# An antibody Fv against homogentisate 1,2-dioxygenase

This site on homogentisate 1,2-dioxygenase from Alphaproteobacteria posed a problem of mixed chemistry. Its strands and loops presented histidines, basic side chains and backbone groups alongside a tryptophan and small hydrophobic patches. A binder had to cover the nonpolar surface while finding partners for the polar groups it cut off from water.

Target sequence: MLLAALLLAQTAPCTAMDANLPAPLAGWTSSAPHPGLMLGHATTLDISGYAAMSRTDFTVTEAGMYGVALDQGGWIDVAPKGRASLTSVGHGHGPECSTIRKIVRFALKPGVYTLTLSKLTKAPRVMLIRDGG

Starting Fv: VH: QVQLVQSGAEVKKPGASVKVSCKGSGYTFTFGQIHWVRQAPGQRLEWIGEIIPAFGETKYNQKFKGRVTLTVDISASTAYMELSSLRSEDTAVYYCARSLNQPYLDIWGQGTLVTVSS VL: DVVMTQSPLSLPVTPGEPASISCRSSQSLLYSDGESDLNWYLQKPGQSPQLLIYGVSDRFSGVPDRFSGSGSGTDFTLKISRVEAEDVGVYYCMQDYSYPLTFGQGTKVEIK

The predicted pose of the binder on its target:
């Protein structure tokens, strides 16, 4: 039906969220196989009730550019443990037709870092990624 | 004080190219990204594209389809926009603007008038 | 592309009176978390644009509290509770939801 084909062309650009993520983001759709933050694997972190925050530590073993993908508009801060938050080197939207709301990127050296997510509206789904890796 | 300072006005003929510079000062240039926005006389603001200086990563408005190139020189804290195959409708004021860590443009350059006339 | 439509396009005001500017998007700007990246800029005569409001309703640093933003989905409003002479210029809404980023036509506010 010609009329049905026209209606489909107008209505369906995002019918399957997260179906076609770029390869570096492929871990976003995996079940959270481990507690805590693991490079290339999405996880849902606990949210502090009335504080609307989540804090977790992670270890960087290789210097490079890292991204933090988040499923909501909350705030992403990364700090060397016990130190002030770093300024991000870039930010942007998640891919079209994905549940990734934003990705914020940082230049990191080897060491231990604290990820602080704030202004959250729900338990955050988050993934640490390495650019180029 | 954080600022973006652009190169001076340009007059070009149709078919030529123009390269506008945008020098950042008062902040670390590899933080955040630089956007380019133009405004033809009496017209709305129009987004051209953005570049993330730390990566050299670009995103373009497809309207300019292969005519625009965004680059950076990190050592000079300067972003560049080159627009080729100029037409009279490219006559506009061209702005650079910074997006540091939030999806908004917090610091704007003073603008560069590019006039394309035969 | 997301088309942003402002009304009115021209808004003559008397100093001390309120002003209201509407911005409508051709598609919903609503993220799954209920938020939108809808911003407002003011371009004063002979100047570059300056940020007023971000994220629909958050005032940028140094912006007077007479400016407020509201709205959701496709319909957004900028209000000035009492217009001052320094508020003249062209007001633009802008969406940062979908590429390419797009602006409204602008609303020229001037003293009558």
């Amino acid at each position: 039906m010609l009329l049905a084909a026209l209606l489909l062309a107008q209505t369906a650009p995002c019918t399957a969220m997260d179906a076609n993520l770029p390869a570096p983001l492929a871990g976003w759709t995996s079940s959270a196989p481990h507690p805590g933050l693991m490079l290339g694997h999405a996880t849902t972190l606990d949210i502090s009730g009335y504080a609307a925050m989540s804090r977790t530590d992670f270890t960087v073993t290789e210097a490079g550019m890292y991204g933090v993908a988040l499923d909501q508009g909350g705030w992403i801060d990364v700090a060397p443990k016990g130190r002030a938050s770093l300024t991000s080197v870039g930010h942007g939207h998640g891919p079209e037709c994905s549940t990734i709301r934003k990705i914020v990127r940082f230049a990191l050296k080897p060491g231990v870092y604290t990820l602080t997510l704030s202004k959250l509206t729900k338990a955050p789904r988050v993934m640490l990624i390495r650019d180029g890796g | 004080q954080v600022q973006l300072v652009q190169s001076g006005a340009e007059v070009k003929k149709p078919g030529a190219s123009v390269k506008v510079s945008c020098k950042g000062s008062g902040y670390t240039f590899t933080f955040g990204q630089i956007h380019w926005v133009r405004q033809a006389p009496g017209q709305r603001l129009e987004w051209i594209g953005e570049i993330i200086p730390a990566f050299g990563e670009t995103k373009y408005n497809q309207k300019f389809k292969g005519r625009v190139t965004l680059t950076v020189d990190i050592s000079a804290s300067t972003a560049y926009m080159e627009l080729s195959s100029l037409r009279s409708e490219d006559t506009a004021v061209y702005y650079c603007a910074r997006s540091l860590n939030q999806p908004y443009l917090d610091i704007w350059g003073q603008g560069t008038l590019v006039t394309v006339s035969s | 592309d997301v088309v942003m439509t402002q009304s009115p396009l021209s808004l003559p005001v008397t100093p001390g009176e309120p002003a209201s500017i509407s911005c409508r998007s051709s598609q919903s700007l609503l993220y799954s978390d209920g938020e939108s990246d809808l911003n407002w800029y003011l371009q004063k005569p002979g100047q570059s644009p300056q940020l007023l409001i971000y994220g629909v309703s958050d005032r940028f640093s140094g912006v007077p509290d007479r400016f407020s933003g509201s709205g959701s989905g496709t319909d957004f409003t900028l209000k000035i509770s009492r217009v001052e002479a320094e508020d003249v210029g062209v007001y633009y809404c802008m969406q940062d939801y979908s590429y390419p980023l797009t602006f409204g036509q602008g609303t020229k506010v001037e003293i009558k």

All structures and binding outcomes here were predicted from modelled interfaces, not measured. HC and LC mark the binder's heavy and light chains, numbered sequentially along each rather than by an antibody scheme. Each trial was compared with the parent, the best design up to that point.

## CDR-H3 and its neighbouring loops

Trial 1 made the replacement HC L100I, and computed binding went up. In CDR-H3, leucine had grazed target S88 and H91, and isoleucine lay just as lightly against target T87 and H91. Nearby, however, HC G32 and N101 gained hydrogen bonds to target S88, so the β-branched side chain may have helped by positioning its neighbours. The replacement was carried forward.

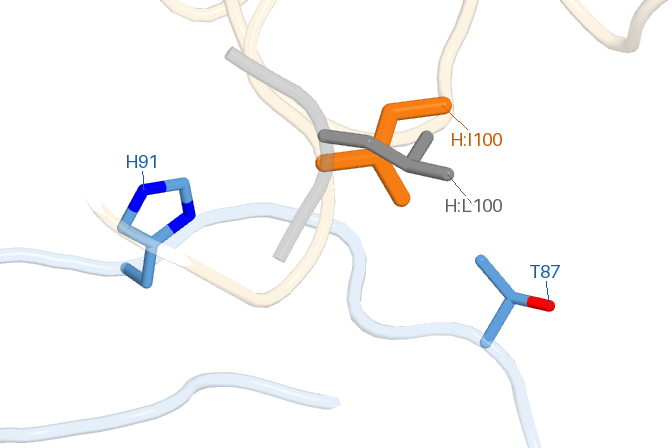
HC L100I near target T87 and H91, with the old side chain gray, the new one orange and target residues blue. In every panel, a dashed line is a polar contact in that particular model; the description keeps to bonds found in a majority of the models.

Trial 2 paired LC Y31G with LC E35D in CDR-L1, and computed binding went down. Tyrosine had rested against target R101, whereas glycine made no lasting contact. Aspartate settled against target G73, which glutamate had only brushed. Losing the ring beside the arginine plausibly outweighed hydrogen bonds gained elsewhere, though neither replacement was tested alone.

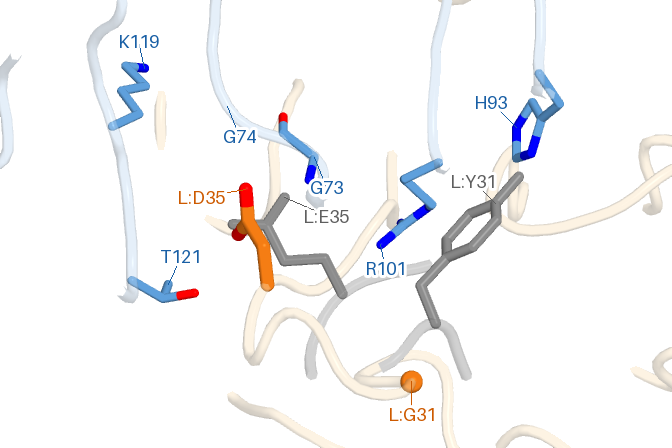
LC Y31G and E35D with target G73, R101 and surrounding residues.

With HC F31Y and LC D96Y in trial 3, computed binding went down. Either ring at HC 31, in CDR-H1, lay against target T87. In CDR-L3, tyrosine turned a marginal contact with target H93 into packing and a backbone hydrogen bond. These contacts did not explain the decline.

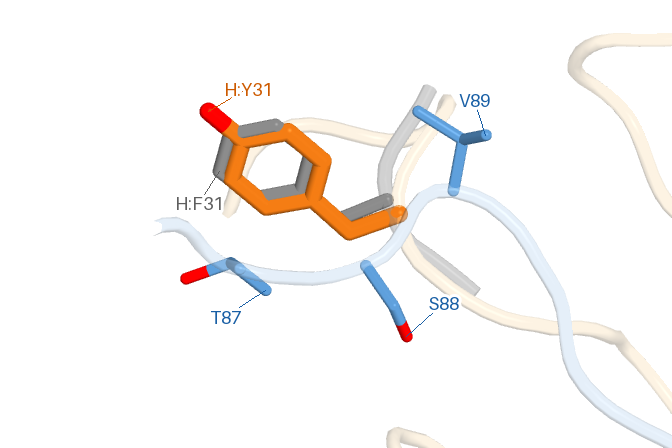
HC F31Y beside target T87, S88 and V89.

Trial 4 combined HC I100R and HC P103L, and computed binding went down sharply. Both original CDR-H3 residues had only skimmed target H91, yet the variant could not be placed reliably on the target. Adding a long cation while removing a rigid proline may have disturbed the loop's shape.

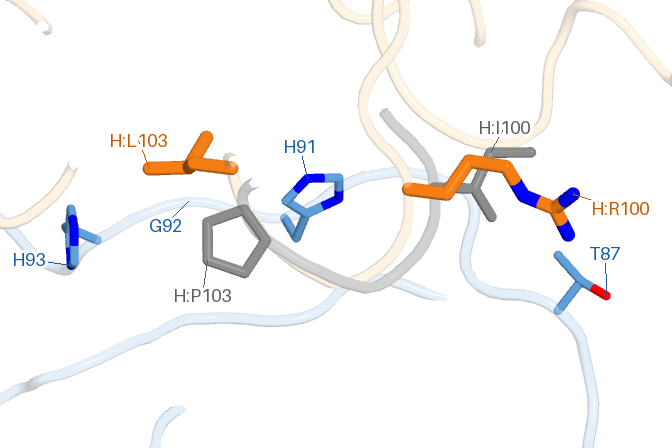
HC I100R and P103L near target T87, H91, G92 and H93.

HC I100Q and HC N101K followed in trial 5, where computed binding went down. Glutamine gained a backbone hydrogen bond to target H91. Lysine gave up asparagine's bonds to target S88 and H91 for a bond to the target I76 backbone, a salt bridge with target D77 and some packing. These apparently did not repay the loss of the original pair.

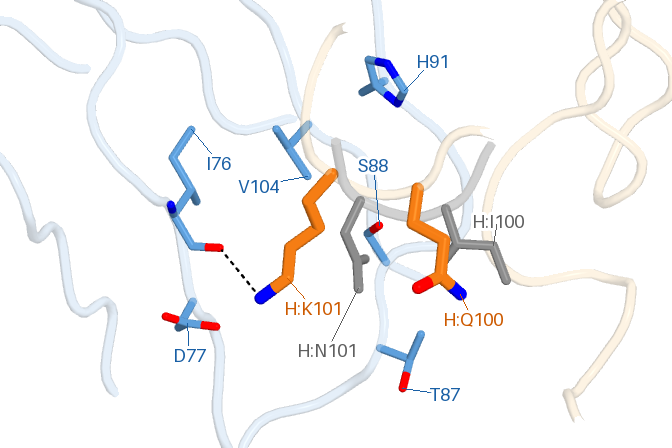
HC I100Q and N101K with target I76, D77, S88 and H91.

## Around target H91, R101 and W75

Trial 6 introduced HC Q33N and LC D37E, and computed binding went up. The shorter CDR-H1 amide lost a hydrogen bond to the target H91 side chain but still lay against that residue and bonded to its backbone. In CDR-L1, the longer acid kept the salt bridge with target R101 and added packing, while LC Y54 met target W75. The new lengths may have fitted better, although their effects were not separated. Both entered the parent.

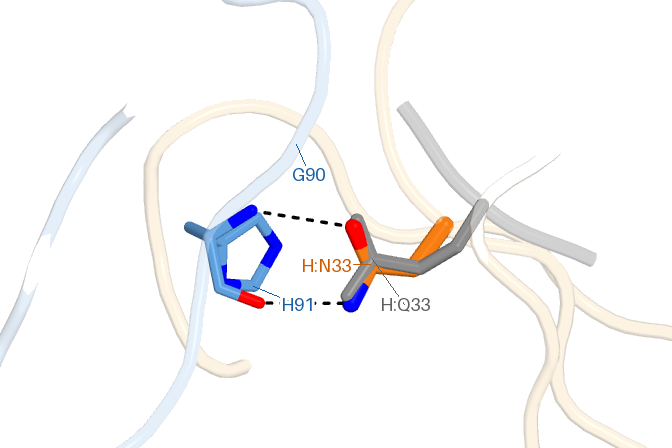
HC Q33N beside target G90 and H91.

In trial 7, HC F55Q with LC E37Y sent computed binding far down. No dependable bound arrangement emerged. The CDR-H2 phenylalanine had covered target M65, V89 and R105, and the glutamate had paired with target R101, so the variant probably lost a hydrophobic anchor and a charged one together.

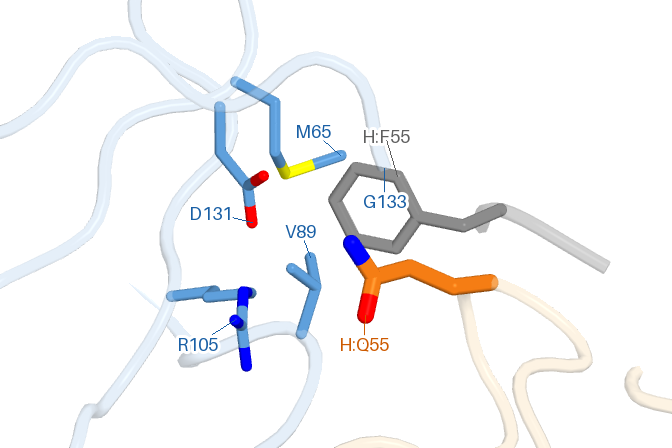
HC F55Q near target M65, V89 and R105.

Trial 8 tested LC Y54M alone, and computed binding stayed about level. This framework tyrosine had leaned on target W75, while methionine found no consistent partner. That ring contact therefore seemed dispensable, but the parent kept its tyrosine.

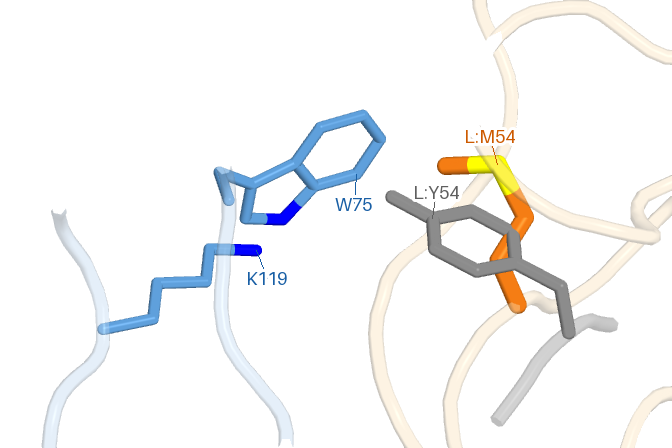
LC Y54M with target W75 and K119.

Trial 9 joined HC N33D to LC Y54F, and computed binding went down steeply. The original residues had contacted target H91 and W75 respectively, and the variant had no trustworthy placement. Since LC 54 had tolerated methionine, a charge beside the target H91 backbone was the likelier problem, though this remained an inference.

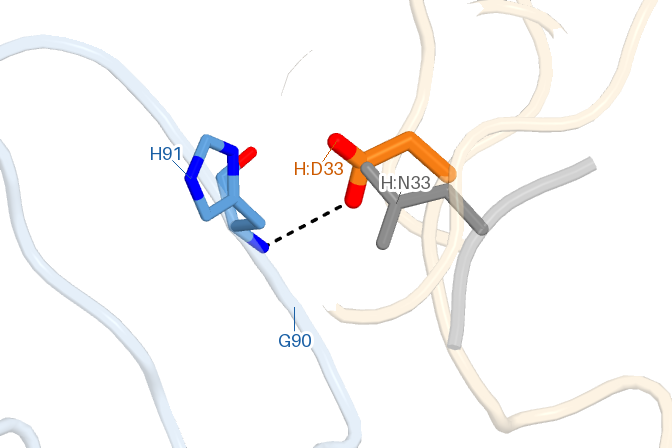
HC N33D beside target G90 and H91.

## Around target S88 and H93

After HC G32E and HC N101R in trial 10, computed binding went down a long way. Both original residues had hydrogen-bonded to target S88, the glycine backbone to backbone. Glutamate made only glancing contacts, and arginine turned toward target W75 and a salt bridge with target D77. As in trial 5, that bridge came with no overall benefit.

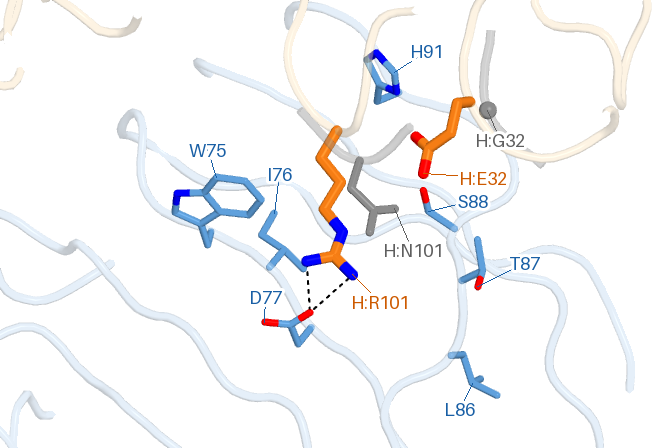
HC G32E and N101R with target W75, D77, S88 and nearby residues.

Trial 11 placed LC D96P and LC Y99F in CDR-L3, and computed binding went down. Proline kept the backbone hydrogen bond to target H93 but could not supply aspartate's side-chain bond, and phenylalanine met that histidine more loosely than tyrosine had. HC N101 also lost bonds to target S88, so the cost may have spread across the interface.

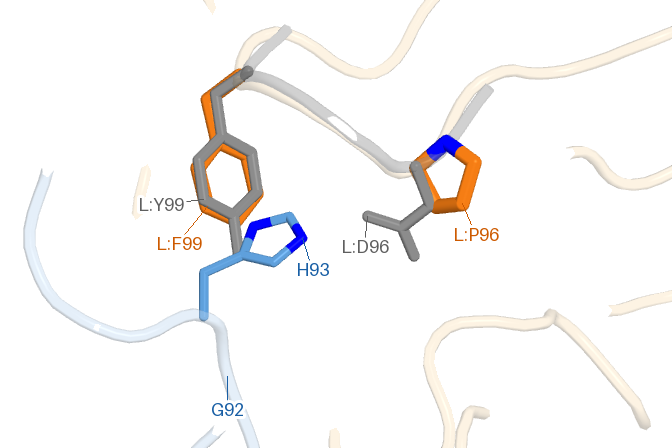
LC D96P and Y99F near target G92 and H93.

LC E35Q and LC Y99L left computed binding essentially unchanged in trial 12. Glutamine retained glutamate's contact with target T121 and added target G73, while leucine largely withdrew from target H93. Either these contacts mattered little or their changes cancelled. Neither replacement was kept.

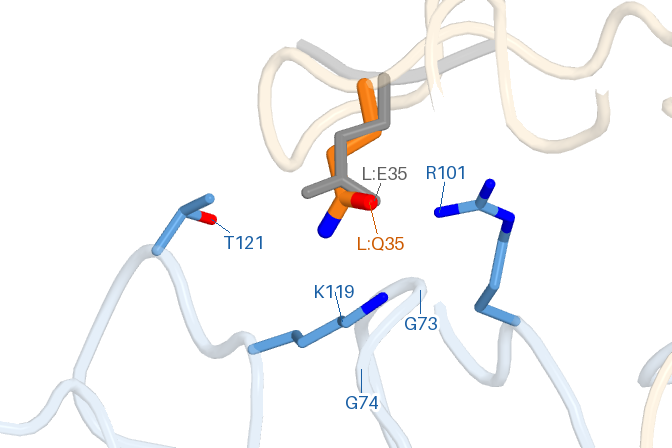
LC E35Q near target G73, R101 and T121.

## CDR-H1, CDR-L1 and adjacent contacts

Trial 13 combined HC G32E with LC D33K, and computed binding went down sharply. The complex could not be modelled with confidence. The aspartate had formed a salt bridge with target R101, so lysine there risked repulsion, while glutamate may have crowded the backbone contact between HC 32 and target S88.

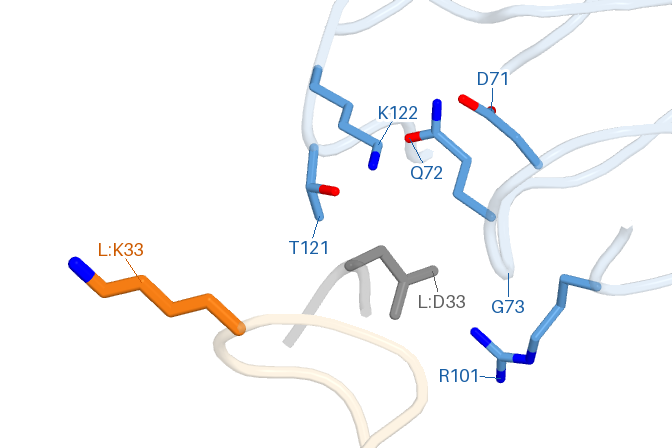
LC D33K, laid onto the parent's pose, near target Q72, G73 and R101.

With HC N33L and HC F55L in trial 14, computed binding went down. Leucine at HC 33 fitted against target G90 and H91 but lacked asparagine's hydrogen bond. At HC 55, leucine still reached target M65 and R105 but not V89. Either loss could have contributed.

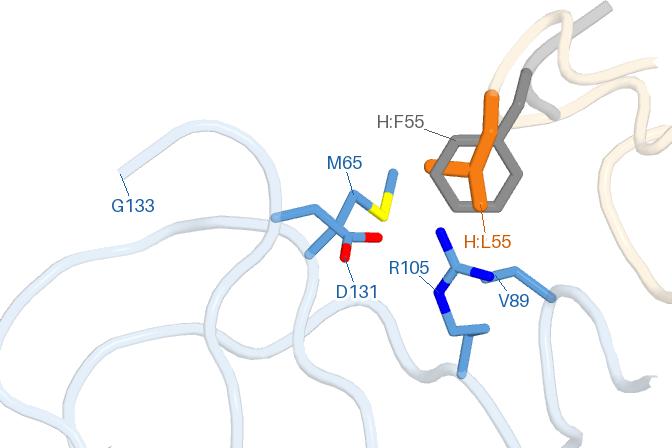
HC F55L near target M65, V89 and R105.

Trial 15 brought HC N33Y and LC Y97S, and computed binding went far down. No convincing binding geometry was found. The CDR-L3 tyrosine had made only faint contact with target H93, whereas the asparagine had sat closely against target H91, where a large ring might not fit.

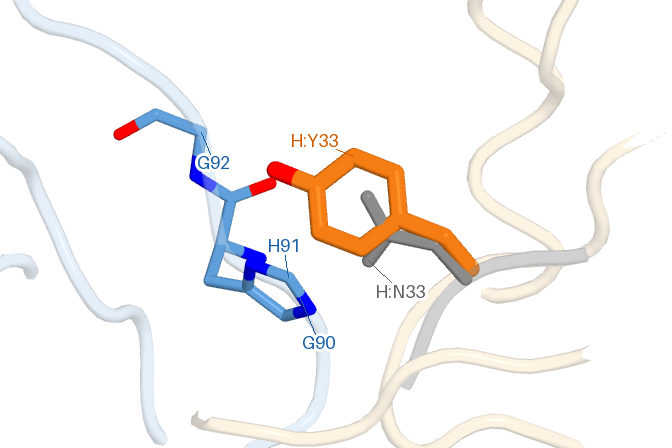
HC N33Y, laid onto the parent's pose, with target G90, H91 and G92.

Trial 16 paired HC N101Q with LC D33Y, and computed binding went up. Glutamine gave up asparagine's bonds to target S88, lay against target W75, I76 and V104, and hydrogen-bonded to target K102, H91 and the I76 backbone. HC I100 picked up a backbone bond to target S88. Tyrosine traded the salt bridge with target R101 for packing against it, keeping the contacts with target Q72 and G73. Broader packing with continued hydrogen bonding probably explained the gain, and both replacements were carried forward.

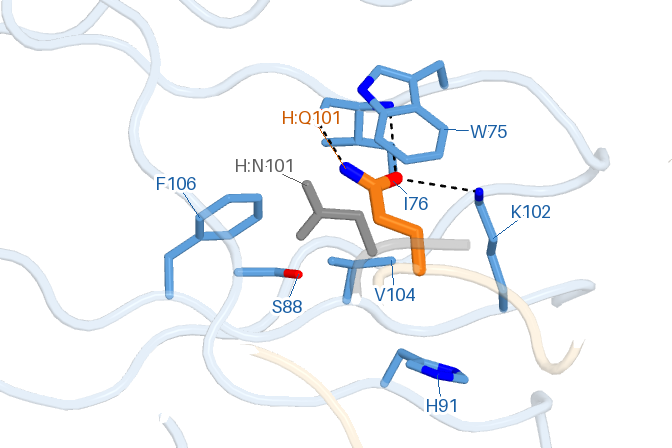
HC N101Q among target W75, I76, S88, H91, K102 and V104.

Trial 17 tested HC N33Y alone, and computed binding went down steeply. Exchanging the small amide at target H91 for tyrosine was enough to leave the binder without a reliable placement. This supported the idea of limited room at that position.

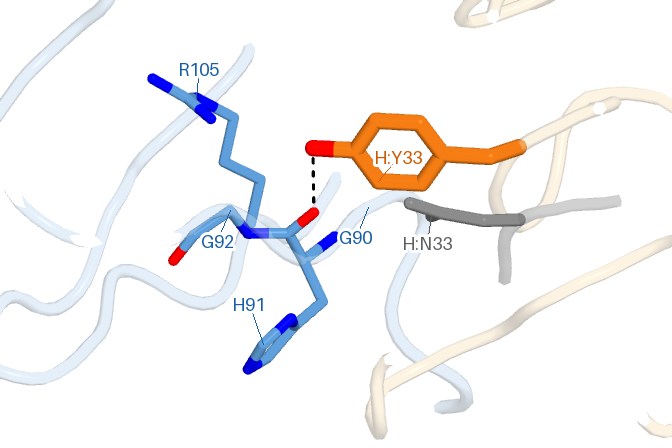
HC N33Y near target G90, H91, G92 and R105.

## The whole interface

The best design came from trial 16 and carried HC Q33N, L100I and N101Q with LC D33Y and D37E. Its computed binding was far above that of the starting Fv, and its interface was predicted with confidence.

Final Fv: VH: QVQLVQSGAEVKKPGASVKVSCKGSGYTFTFGNIHWVRQAPGQRLEWIGEIIPAFGETKYNQKFKGRVTLTVDISASTAYMELSSLRSEDTAVYYCARSIQQPYLDIWGQGTLVTVSS VL: DVVMTQSPLSLPVTPGEPASISCRSSQSLLYSYGESELNWYLQKPGQSPQLLIYGVSDRFSGVPDRFSGSGSGTDFTLKISRVEAEDVGVYYCMQDYSYPLTFGQGTKVEIK

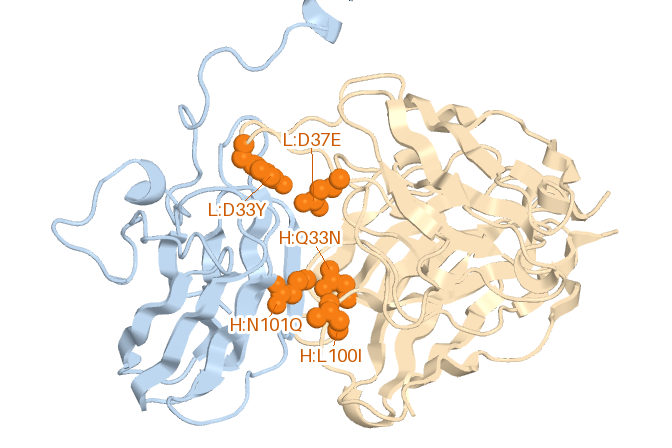
The final complex, with the target pale blue, the binder pale orange and side chains that differ from the start as orange spheres.

Along target S88 to H91, the predictions favored a close, uncharged fit: glycine at HC 32 for backbone pairing, a small amide at HC 33 and isoleucine at HC 100. At HC 101 they favored a glutamine able to combine hydrogen bonds with packing against target W75, I76 and V104. Around target R101, the preferred arrangement was glutamate at LC 37 with tyrosines at LC 31 and 33. An aromatic HC 55 covered target M65 and V89, HC E57 paired with target R105, and CDR-L3 held target H93, while LC 35, 54 and 99 appeared more permissive.

The predictions most clearly disfavored a bulky ring at HC 33. Paired replacements gave less direct warnings against acids at HC 32 or 33, cations at HC 100, HC 101 or LC 33, and removing the rings at HC 55 or LC 31.